# Fitting a nanobody to a DUF3990 domain

The surface this nanobody covers is made of several strands, a short helical stretch and nearby loops, with hydrophobic side chains lying between acidic and basic ones. It belongs to a DUF3990 domain-containing protein from an uncultured Fibrobacter species. All structures and binding effects described here are computed, and none has been measured.

Target sequence: MGERSLILYHGTDSKILTPDLTKCNAYRDFGRAFYLSYNKGLARNWAEKKNRTQAKVNGYGLVLNNVEDGCLKIKRFKADEKWAKFVYENRTKEGYVRPDYDIVIGPIADNTLQDWFNKLDEEGLSFSAIAPKIRYEKFKDNQFAFCSSRAIKLLKWVACQ

Starting nanobody: QVQLQESGGGLVQAGDSLRLSCTTSGSISSLYVVGWFRQAPGEEREFGASIYRSGYTVYADSVKGRFTISRDNAKNTVYLQMNSLKAEDTAVYYCAADDFEFVSPRSEYEYWGQGTQVTVSS

The two are predicted to dock like this:
Amino acid sequence: MGERSLILYHGTDSKILTPDLTKCNAYRDFGRAFYLSYNKGLARNWAEKKNRTQAKVNGYGLVLNNVEDGCLKIKRFKADEKWAKFVYENRTKEGYVRPDYDIVIGPIADNTLQDWFNKLDEEGLSFSAIAPKIRYEKFKDNQFAFCSSRAIKLLKWVACQ
Amino acid sequence: QVQLQESGGGLVQAGDSLRLSCTTSGSISSLYVVGWFRQAPGEEREFGASIYRSGYTVYADSVKGRFTISRDNAKNTVYLQMNSLKAEDTAVYYCAADDFEFVSPRSEYEYWGQGTQVTVSS
């Protein structure tokens, strides 16, 4: 049987041979990380939102045995209250320290999520009530947040389009 | 929803062998990974061994060379053959499974059995 591998995609405005976590924004859904998707169309959409004329989709190979055999701490979320709370903490709480995950996988939050977080804060809504409201409807695919250098080292750049 | 049923636990002497079984409620080929975790009294649950849909197997260092995980797809069953048992192997052994492709020994598996007690006396 051949080596089991897959390709993950990162949409941006440049070619990125070696992802650099220090250049990643801290206030994203799952915190500072290099964000990837197995859905190339989603990556293209994100690249075009950043810069339509300079949109690029970087592809990265990943050998599944390295995930299965490694000591990586991997957290997976469903679109539920635990996910919504985690997104809230990472996006809104100054000084929040994320657990030491290597990879976080879960739903994408909608870009209007801040309105719902304001309502949660002001009106006492629960995370279970807002979770379905903040999920990104256009793409229900998971995003893959590579949070640590050792996780990033598993990615092998294969193409840019 | 996947249900997991463990069997084969019991009381044995140090140095003995024991085989645990885990039967799944549906086709085992629909699961990405099936594995065994164990928990001794007062301790956190720890990874023992797992077998992936591909046939790839992973073992904790503490059991490598003594335990063998295997699968029978026709019987929807995963086995843990435990040889050269030690008192330190005394624990409740849990079968666990996940149908998601990004799973490591440190992941939280989605489906869990009720556990079976293994006691190794010296």
């Amino acid at each position: 049987m051949g080596e089991r591998s897959l390709i993950l995609y990162h949409g941006t405005d440049s070619k990125i041979l070696t992802p650099d976590l220090t250049k990643c924004n801290a206030y994203r859904d799952f915190g500072r990380a290099f964000y990837l998707s197995y859905n190339k169309g989603l990556a293209r959409n994100w690249a075009e939102k950043k810069n339509r004329t300079q949109a690029k989709v970087n592809g990265y190979g990943l050998v599944l045995n390295n995930v299965e055999d490694g000591c990586l701490k991997i957290k997976r979320f469903k679109a539920d209250e635990k996910w919504a709370k985690f997104v809230y903490e990472n996006r809104t709480k100054e000084g929040y320290v994320r657990p030491d995950y290597d990879i976080v996988i879960g739903p994408i939050a909608d870009n209007t999520l801040q309105d719902w977080f304001n309502k949660l804060d002001e009106e006492g809504l629960s995370f279970s009530a807002i979770a379905p409201k903040i999920r990104y409807e256009k793409f229900k695919d998971n995003q893959f947040a590579f949070c640590s250098s050792r996780a990033i080292k598993l990615l092998k750049w294969v193409a840019c389009q | 929803q996947v249900q997991l049923q463990e069997s084969g636990g019991g009381l044995v002497q140090a140095g003995d062998s024991l085989r645990l079984s885990c039967t799944t409620s549906g086709s085992i080929s629909s699961l990405y990974v099936v594995g065994w975790f164990r928990q001794a009294p007062g301790e956190e649950r720890e990874f023992g061994a797992s077998i992936y849909r591909s046939g790839y197997t992973v073992y904790a260092d503490s059991v490598k060379g003594r335990f063998t995980i295997s699968r029978d797809n026709a019987k929807n069953t995963v086995y843990l053959q435990m040889n050269s048992l030690k008192a330190e192997d005394t624990a409740v052994y849990y079968c666990a499974a996940d149908d998601f492709e990004f799973v490591s020994p440190r992941s939280e598996y989605e489906y869990w059995g009720q556990g079976t007690q293994v006691t190794v006396s010296s």

Residues are numbered sequentially along each chain, without an antibody numbering scheme. Each mutant is built on the working design, the best one so far, and compared with it.

## The hydrophobic patch and the acidic helix

F102L, in CDR3, makes predicted binding stronger. The original phenylalanine sits among the target's Leu6, Leu62, Val67, Ile105 and Phe144. Leucine gives up Leu6 in this model, keeps the others and reaches Ile103. Nearby, the binder's Phe100 gains contact with target Phe144, its Ser104 with Val67, and its Glu108 lies closer against Lys75. A smaller side chain that is still hydrophobic may let the whole loop settle better. Leu102 joins the working design.

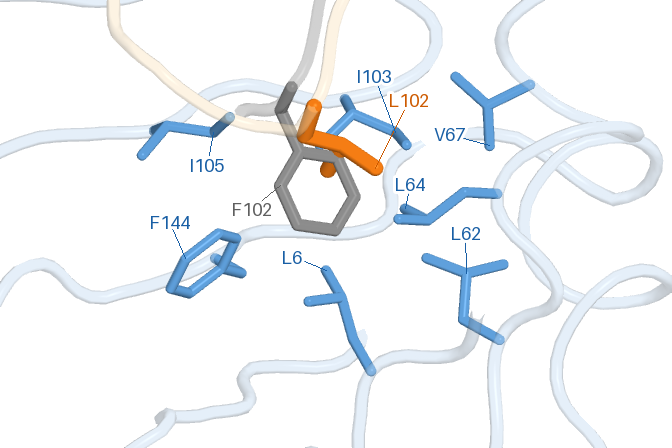
F102L among target Leu6, Leu62, Val67, Ile103, Ile105 and Phe144, with the old side chain gray, the new one orange and target residues blue. Dashes in these pictures mark polar contacts in a single prediction; a bond that most other predictions lack is treated as absent in the text.

With Y56K in CDR2, predicted affinity is higher. Tyrosine rests against the target's Asp69 and hydrogen bonds to it. Lysine forms salt bridges with Glu68 and Asp69, plus a hydrogen bond to Asn65. A positive charge on a flexible side chain plausibly suits these adjacent carboxylates better than a neutral ring does. Lys56 is kept.

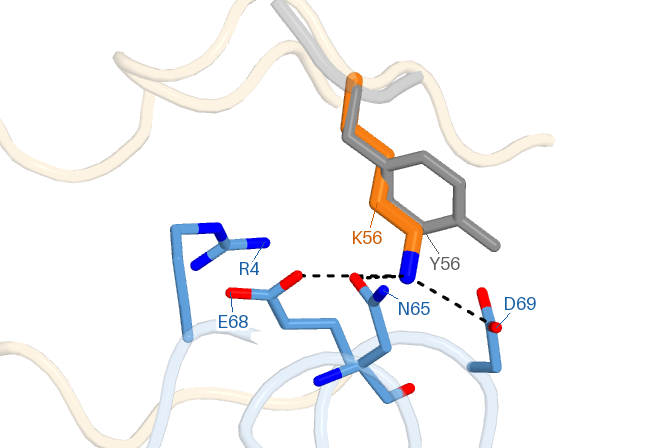
Y56K beside target Asn65, Glu68 and Asp69.

## CDR3 along the target's loop and strand

Predicted binding is much weaker for P105E. Proline only grazes target Val67, Glu68 and Gly70, whereas glutamate lies against Cys71. The binder picks up contacts with Leu6 and Leu72, but its Ser104 leaves Val67 and its Glu108 loses a backbone hydrogen bond to Ile74. Proline restricts the backbone, so it may be holding CDR3 in shape, and a new negative charge near target Glu68 could add to the cost. Pro105 stays.

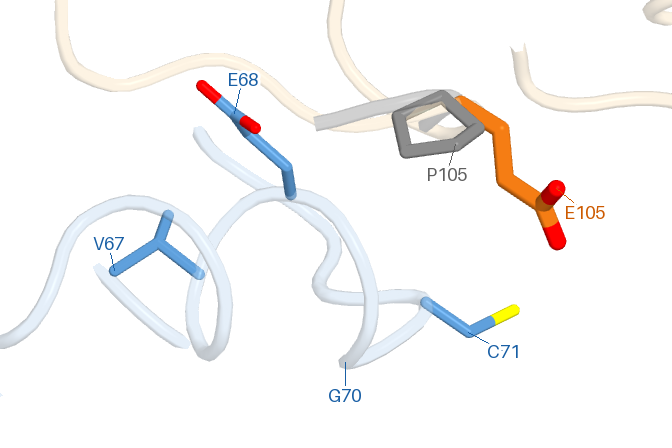
P105E near target Val67, Glu68, Gly70 and Cys71.

S107T leaves predicted affinity about the same. Serine skims the target's Leu72 and Ile74, while threonine, with its extra methyl, makes firmer contact with Ile74. The binder's neighbouring Glu108 loses its backbone bond to Ile74 and its close fit against Lys75. These effects may cancel, and the working design keeps serine.

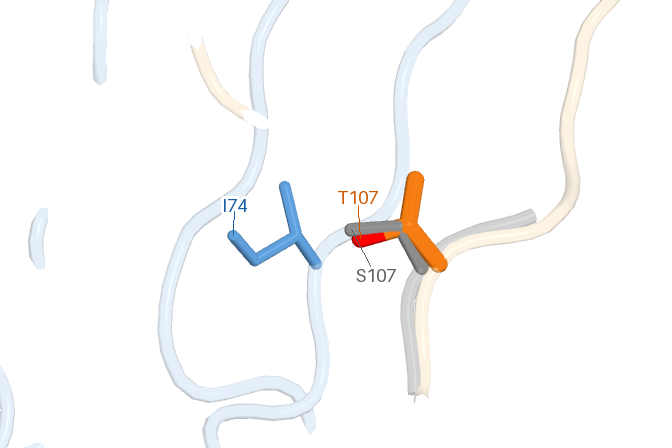
S107T next to target Ile74.

The V103F mutant has lower predicted affinity. Both side chains make only glancing contact with target Val67, Glu68 and Ile74, so the contacts do not explain the drop. The ring adds bulk without adding interface, and Val103 remains.

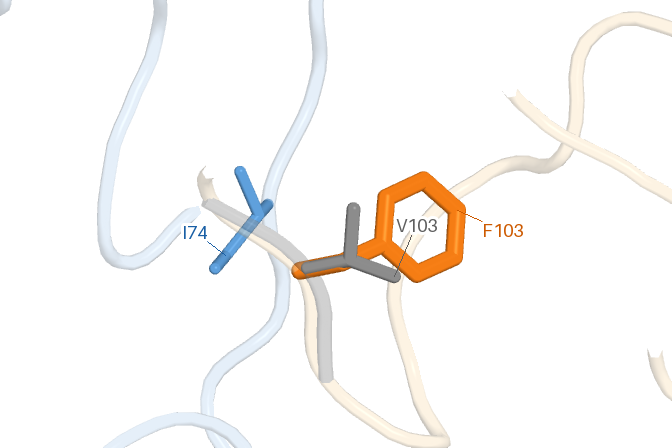
V103F near target Ile74.

Predicted binding is essentially unchanged by E108D. Aspartate preserves the salt bridge to the target's Lys75, though it loses the snug fit against that lysine and the backbone hydrogen bond to Ile74. Those interactions appear dispensable here, at least while the charge pair survives. Glu108 is retained.

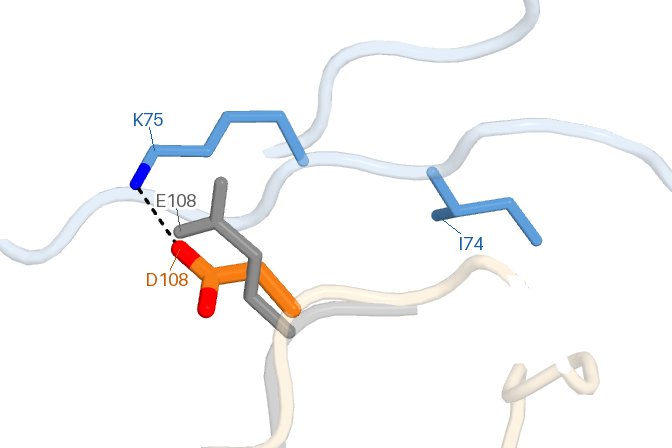
E108D with target Ile74 and Lys75.

Together, V103I and R106E give weaker predicted binding. Isoleucine, like valine, hardly engages the target. Arg106 lies against target Cys71 and Lys73 and hydrogen bonds to the Cys71 backbone, despite the nearby positive charges of Lys73 and Arg150. Glutamate removes that like-charge pairing and touches Cys71, Leu72 and Lys73, but loses the hydrogen bond and forms no salt bridge. The binder's Leu102 also slips off Ile105, and its Glu108 loosens against Ile74 and Lys75. Either substitution could be responsible, and neither is kept.

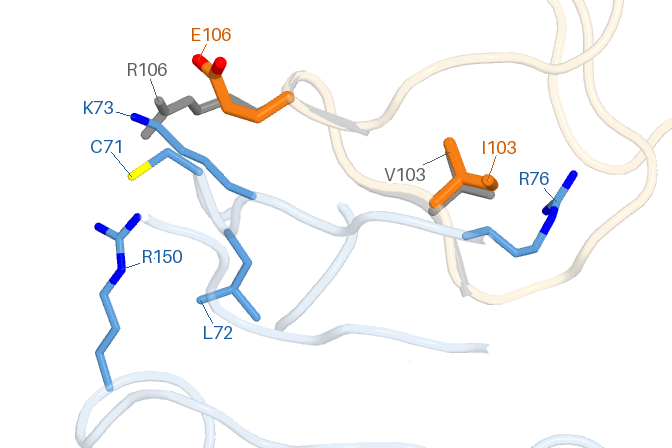
V103I and R106E with target Cys71, Leu72, Lys73, Arg76 and Arg150.

## The edge near the target's N-terminus

E101D makes no appreciable difference to predicted affinity. Glutamate hydrogen bonds to target Tyr38 and leans on Leu6. The shorter aspartate keeps the hydrogen bond, while the binder's Leu102 takes up contact with Leu6, which may compensate. The working design keeps Glu101.

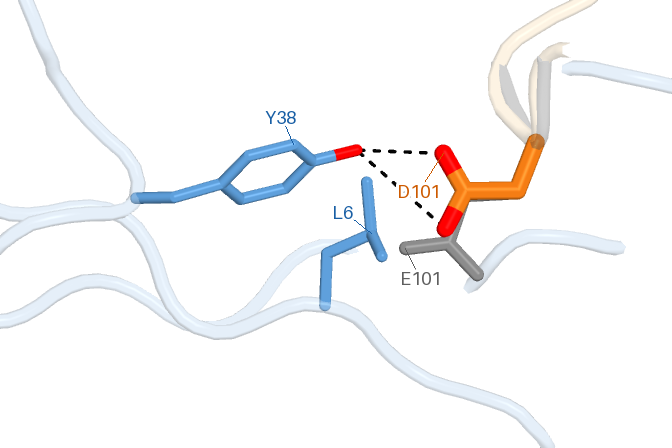
E101D beside target Leu6 and Tyr38.

For Y32G, in CDR1, predicted binding holds steady. Tyrosine hydrogen bonds to the target's Arg4 and Glu68, whereas glycine has no lasting contact. Elsewhere, the binder's Glu110 moves against Lys78. The tyrosine's bonds seem to be worth little, perhaps because water can satisfy the same groups. With nothing gained, Tyr32 stays.

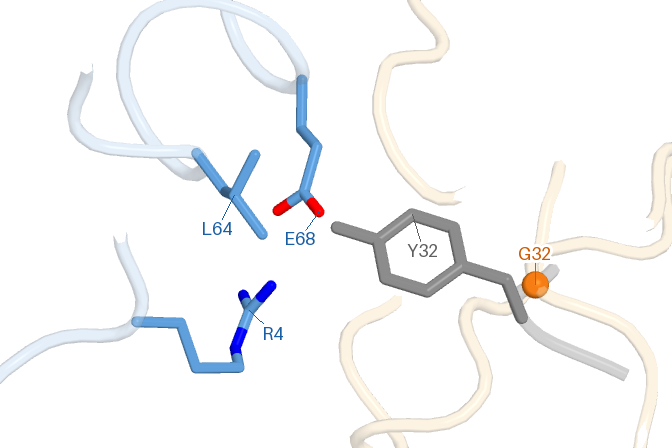
Y32G near target Arg4, Leu64 and Glu68.

## CDR3 against the target backbone

Combining S104R with R106S makes predicted affinity far lower. In the working design, Ser104 touches target Val67 and hydrogen bonds to the Leu72 backbone, while Arg106 bonds to the Cys71 backbone. The mutant cannot be placed reliably on the target, so its contacts are unknown. Crowding at 104 and loss of the arginine's grip at 106 are both possible causes, and the pair is dropped.

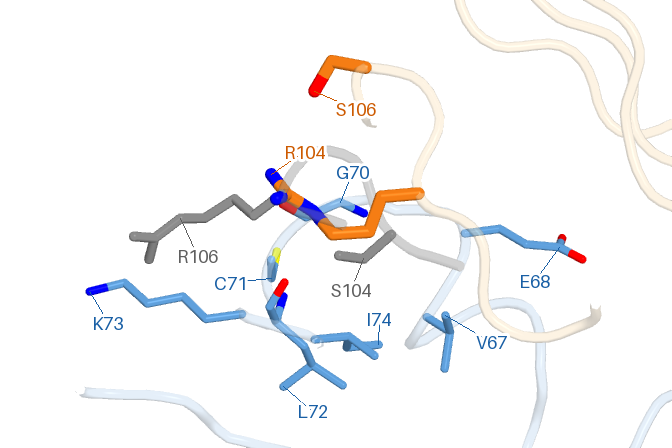
S104R and R106S with target Val67, Cys71, Leu72, Lys73 and Ile74.

S104T on its own gives much weaker predicted binding. Threonine keeps the Val67 contact and the Leu72 hydrogen bond, and also touches target Ile74. The binder gains contacts with Leu6 and Leu72, while its Glu108 loosens against Ile74 and Lys75. That loosening also occurs harmlessly with S107T, so the contacts do not account for so large a loss. One possibility is that the loop has no room for anything bigger than Ser104, which is retained.

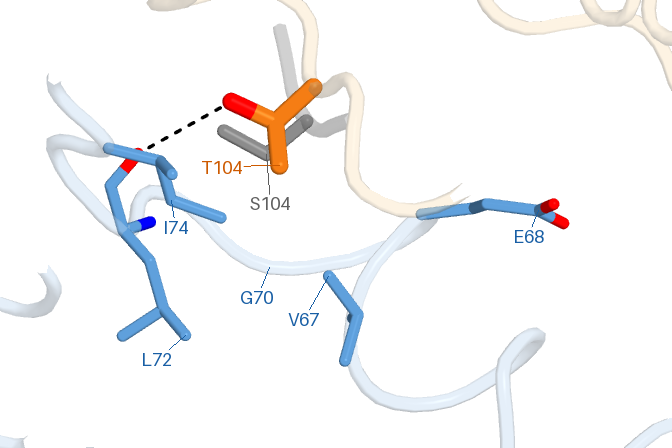
S104T among target Val67, Glu68, Gly70, Leu72 and Ile74.

## The helix face and the basic flanks

Predicted affinity is far lower with Y52K in CDR2. Tyrosine lies against the target's Glu68, while lysine makes a salt bridge to it and a hydrogen bond to Asn65. The binder's CDR3 contacts shift too: Glu101 gains Arg4 and Leu64, and Ser104 trades Val67 for Cys71. Its Tyr32 also loses the bond to Glu68. The ring may be a support that positions the loops, something a new charge pair cannot replace. Tyr52 stays.

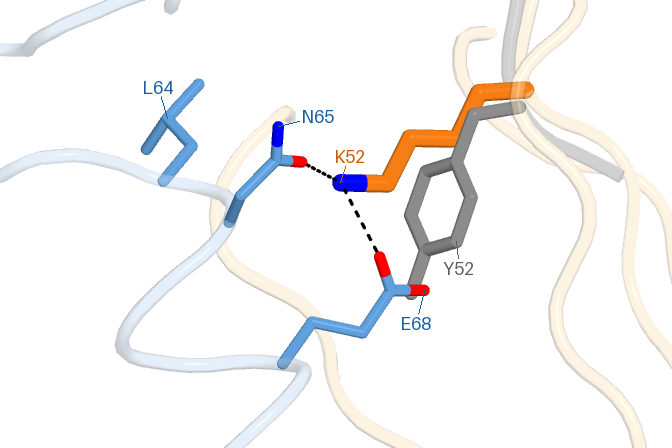
Y52K beside target Leu64, Asn65 and Glu68.

E110D, late in CDR3, leaves predicted binding much as it was. Glutamate forms salt bridges with target Arg76 and Lys78, but aspartate reaches only Arg76. The binder's Glu108 also loses its backbone bond to Ile74. The Lys78 bridge appears to contribute little, and the substitution is not adopted.

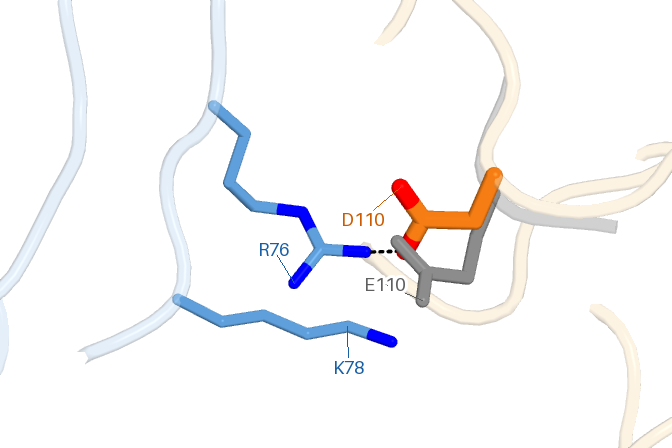
E110D with target Arg76 and Lys78.

With Y32Q, predicted affinity is about level. Glutamine can form hydrogen bonds, yet it does not reproduce the tyrosine's bonds to target Arg4 and Glu68 or find another stable partner. This agrees with the glycine mutant in suggesting a tolerant position. The working design is unchanged.

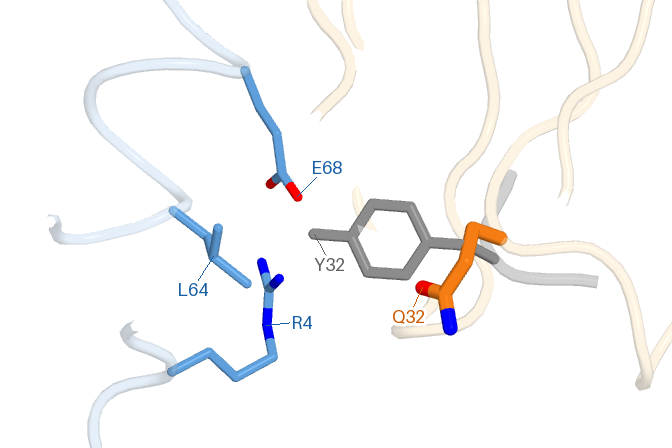
Y32Q near target Arg4, Leu64 and Glu68.

Y52L results in far weaker predicted binding. The tyrosine's contact with target Glu68 is removed, and the mutant has no trustworthy modelled position from which to read new contacts. Since both a charged and a hydrophobic replacement fare badly, the ring's shape or its hydroxyl probably matters. Tyr52 is kept.

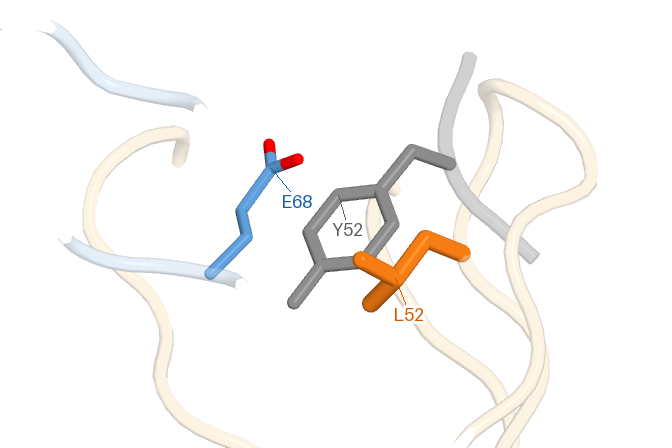
Y52L next to target Glu68.

When S54D and E110F are made together, predicted binding is stronger. In CDR2, serine merely touches the target's Arg4, whereas aspartate forms a salt bridge with it. At 110, phenylalanine gives up the salt bridges to Arg76 and Lys78 and lies against those residues, whose long side chains can accommodate an aromatic ring. Neither substitution is tested alone, so the credit cannot be divided. Both are carried forward.

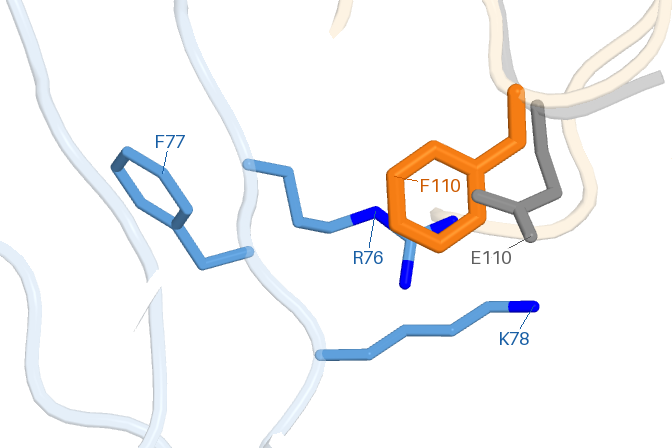
E110F beside target Arg76, Phe77 and Lys78.

## What the target wants from a binder

The best design carries S54D, Y56K, F102L and E110F. Its predicted affinity is far higher than that of the starting nanobody, and its interface is modelled with confidence.

Final nanobody: QVQLQESGGGLVQAGDSLRLSCTTSGSISSLYVVGWFRQAPGEEREFGASIYRDGKTVYADSVKGRFTISRDNAKNTVYLQMNSLKAEDTAVYYCAADDFELVSPRSEYFYWGQGTQVTVSS

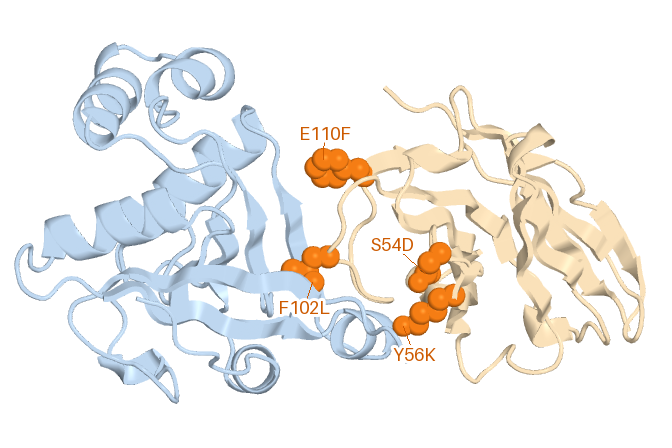
The whole final complex, with the target pale blue, the binder pale orange and the side chains that differ from the start as orange spheres.

The predictions favor hydrophobic CDR3 side chains on the patch around target Leu62, Val67, Ile105 and Phe144. Leucine suits binder position 102 better than phenylalanine, supported by Phe100, which is never varied. On the acidic helix, they favor lysine at binder position 56 and tyrosine at 52.

On the basic flanks, the favored combination is the binder's Asp54 facing target Arg4 and its Phe110 against Arg76 and Lys78. The binder's untested Asp98 and Asp99 also pair with Arg76. Either acidic residue serves at binder positions 101 and 108, and positions 32 and 107 tolerate the replacements tried.

The predictions argue against disturbing the middle of CDR3: keep the small Ser104 and Pro105, and avoid a bulky ring in place of Val103. Arg106 is prudent to keep for its bond to the target backbone, although it is only changed alongside other residues. Avoid trading Tyr52 for lysine or leucine, even when the exchange offers a salt bridge.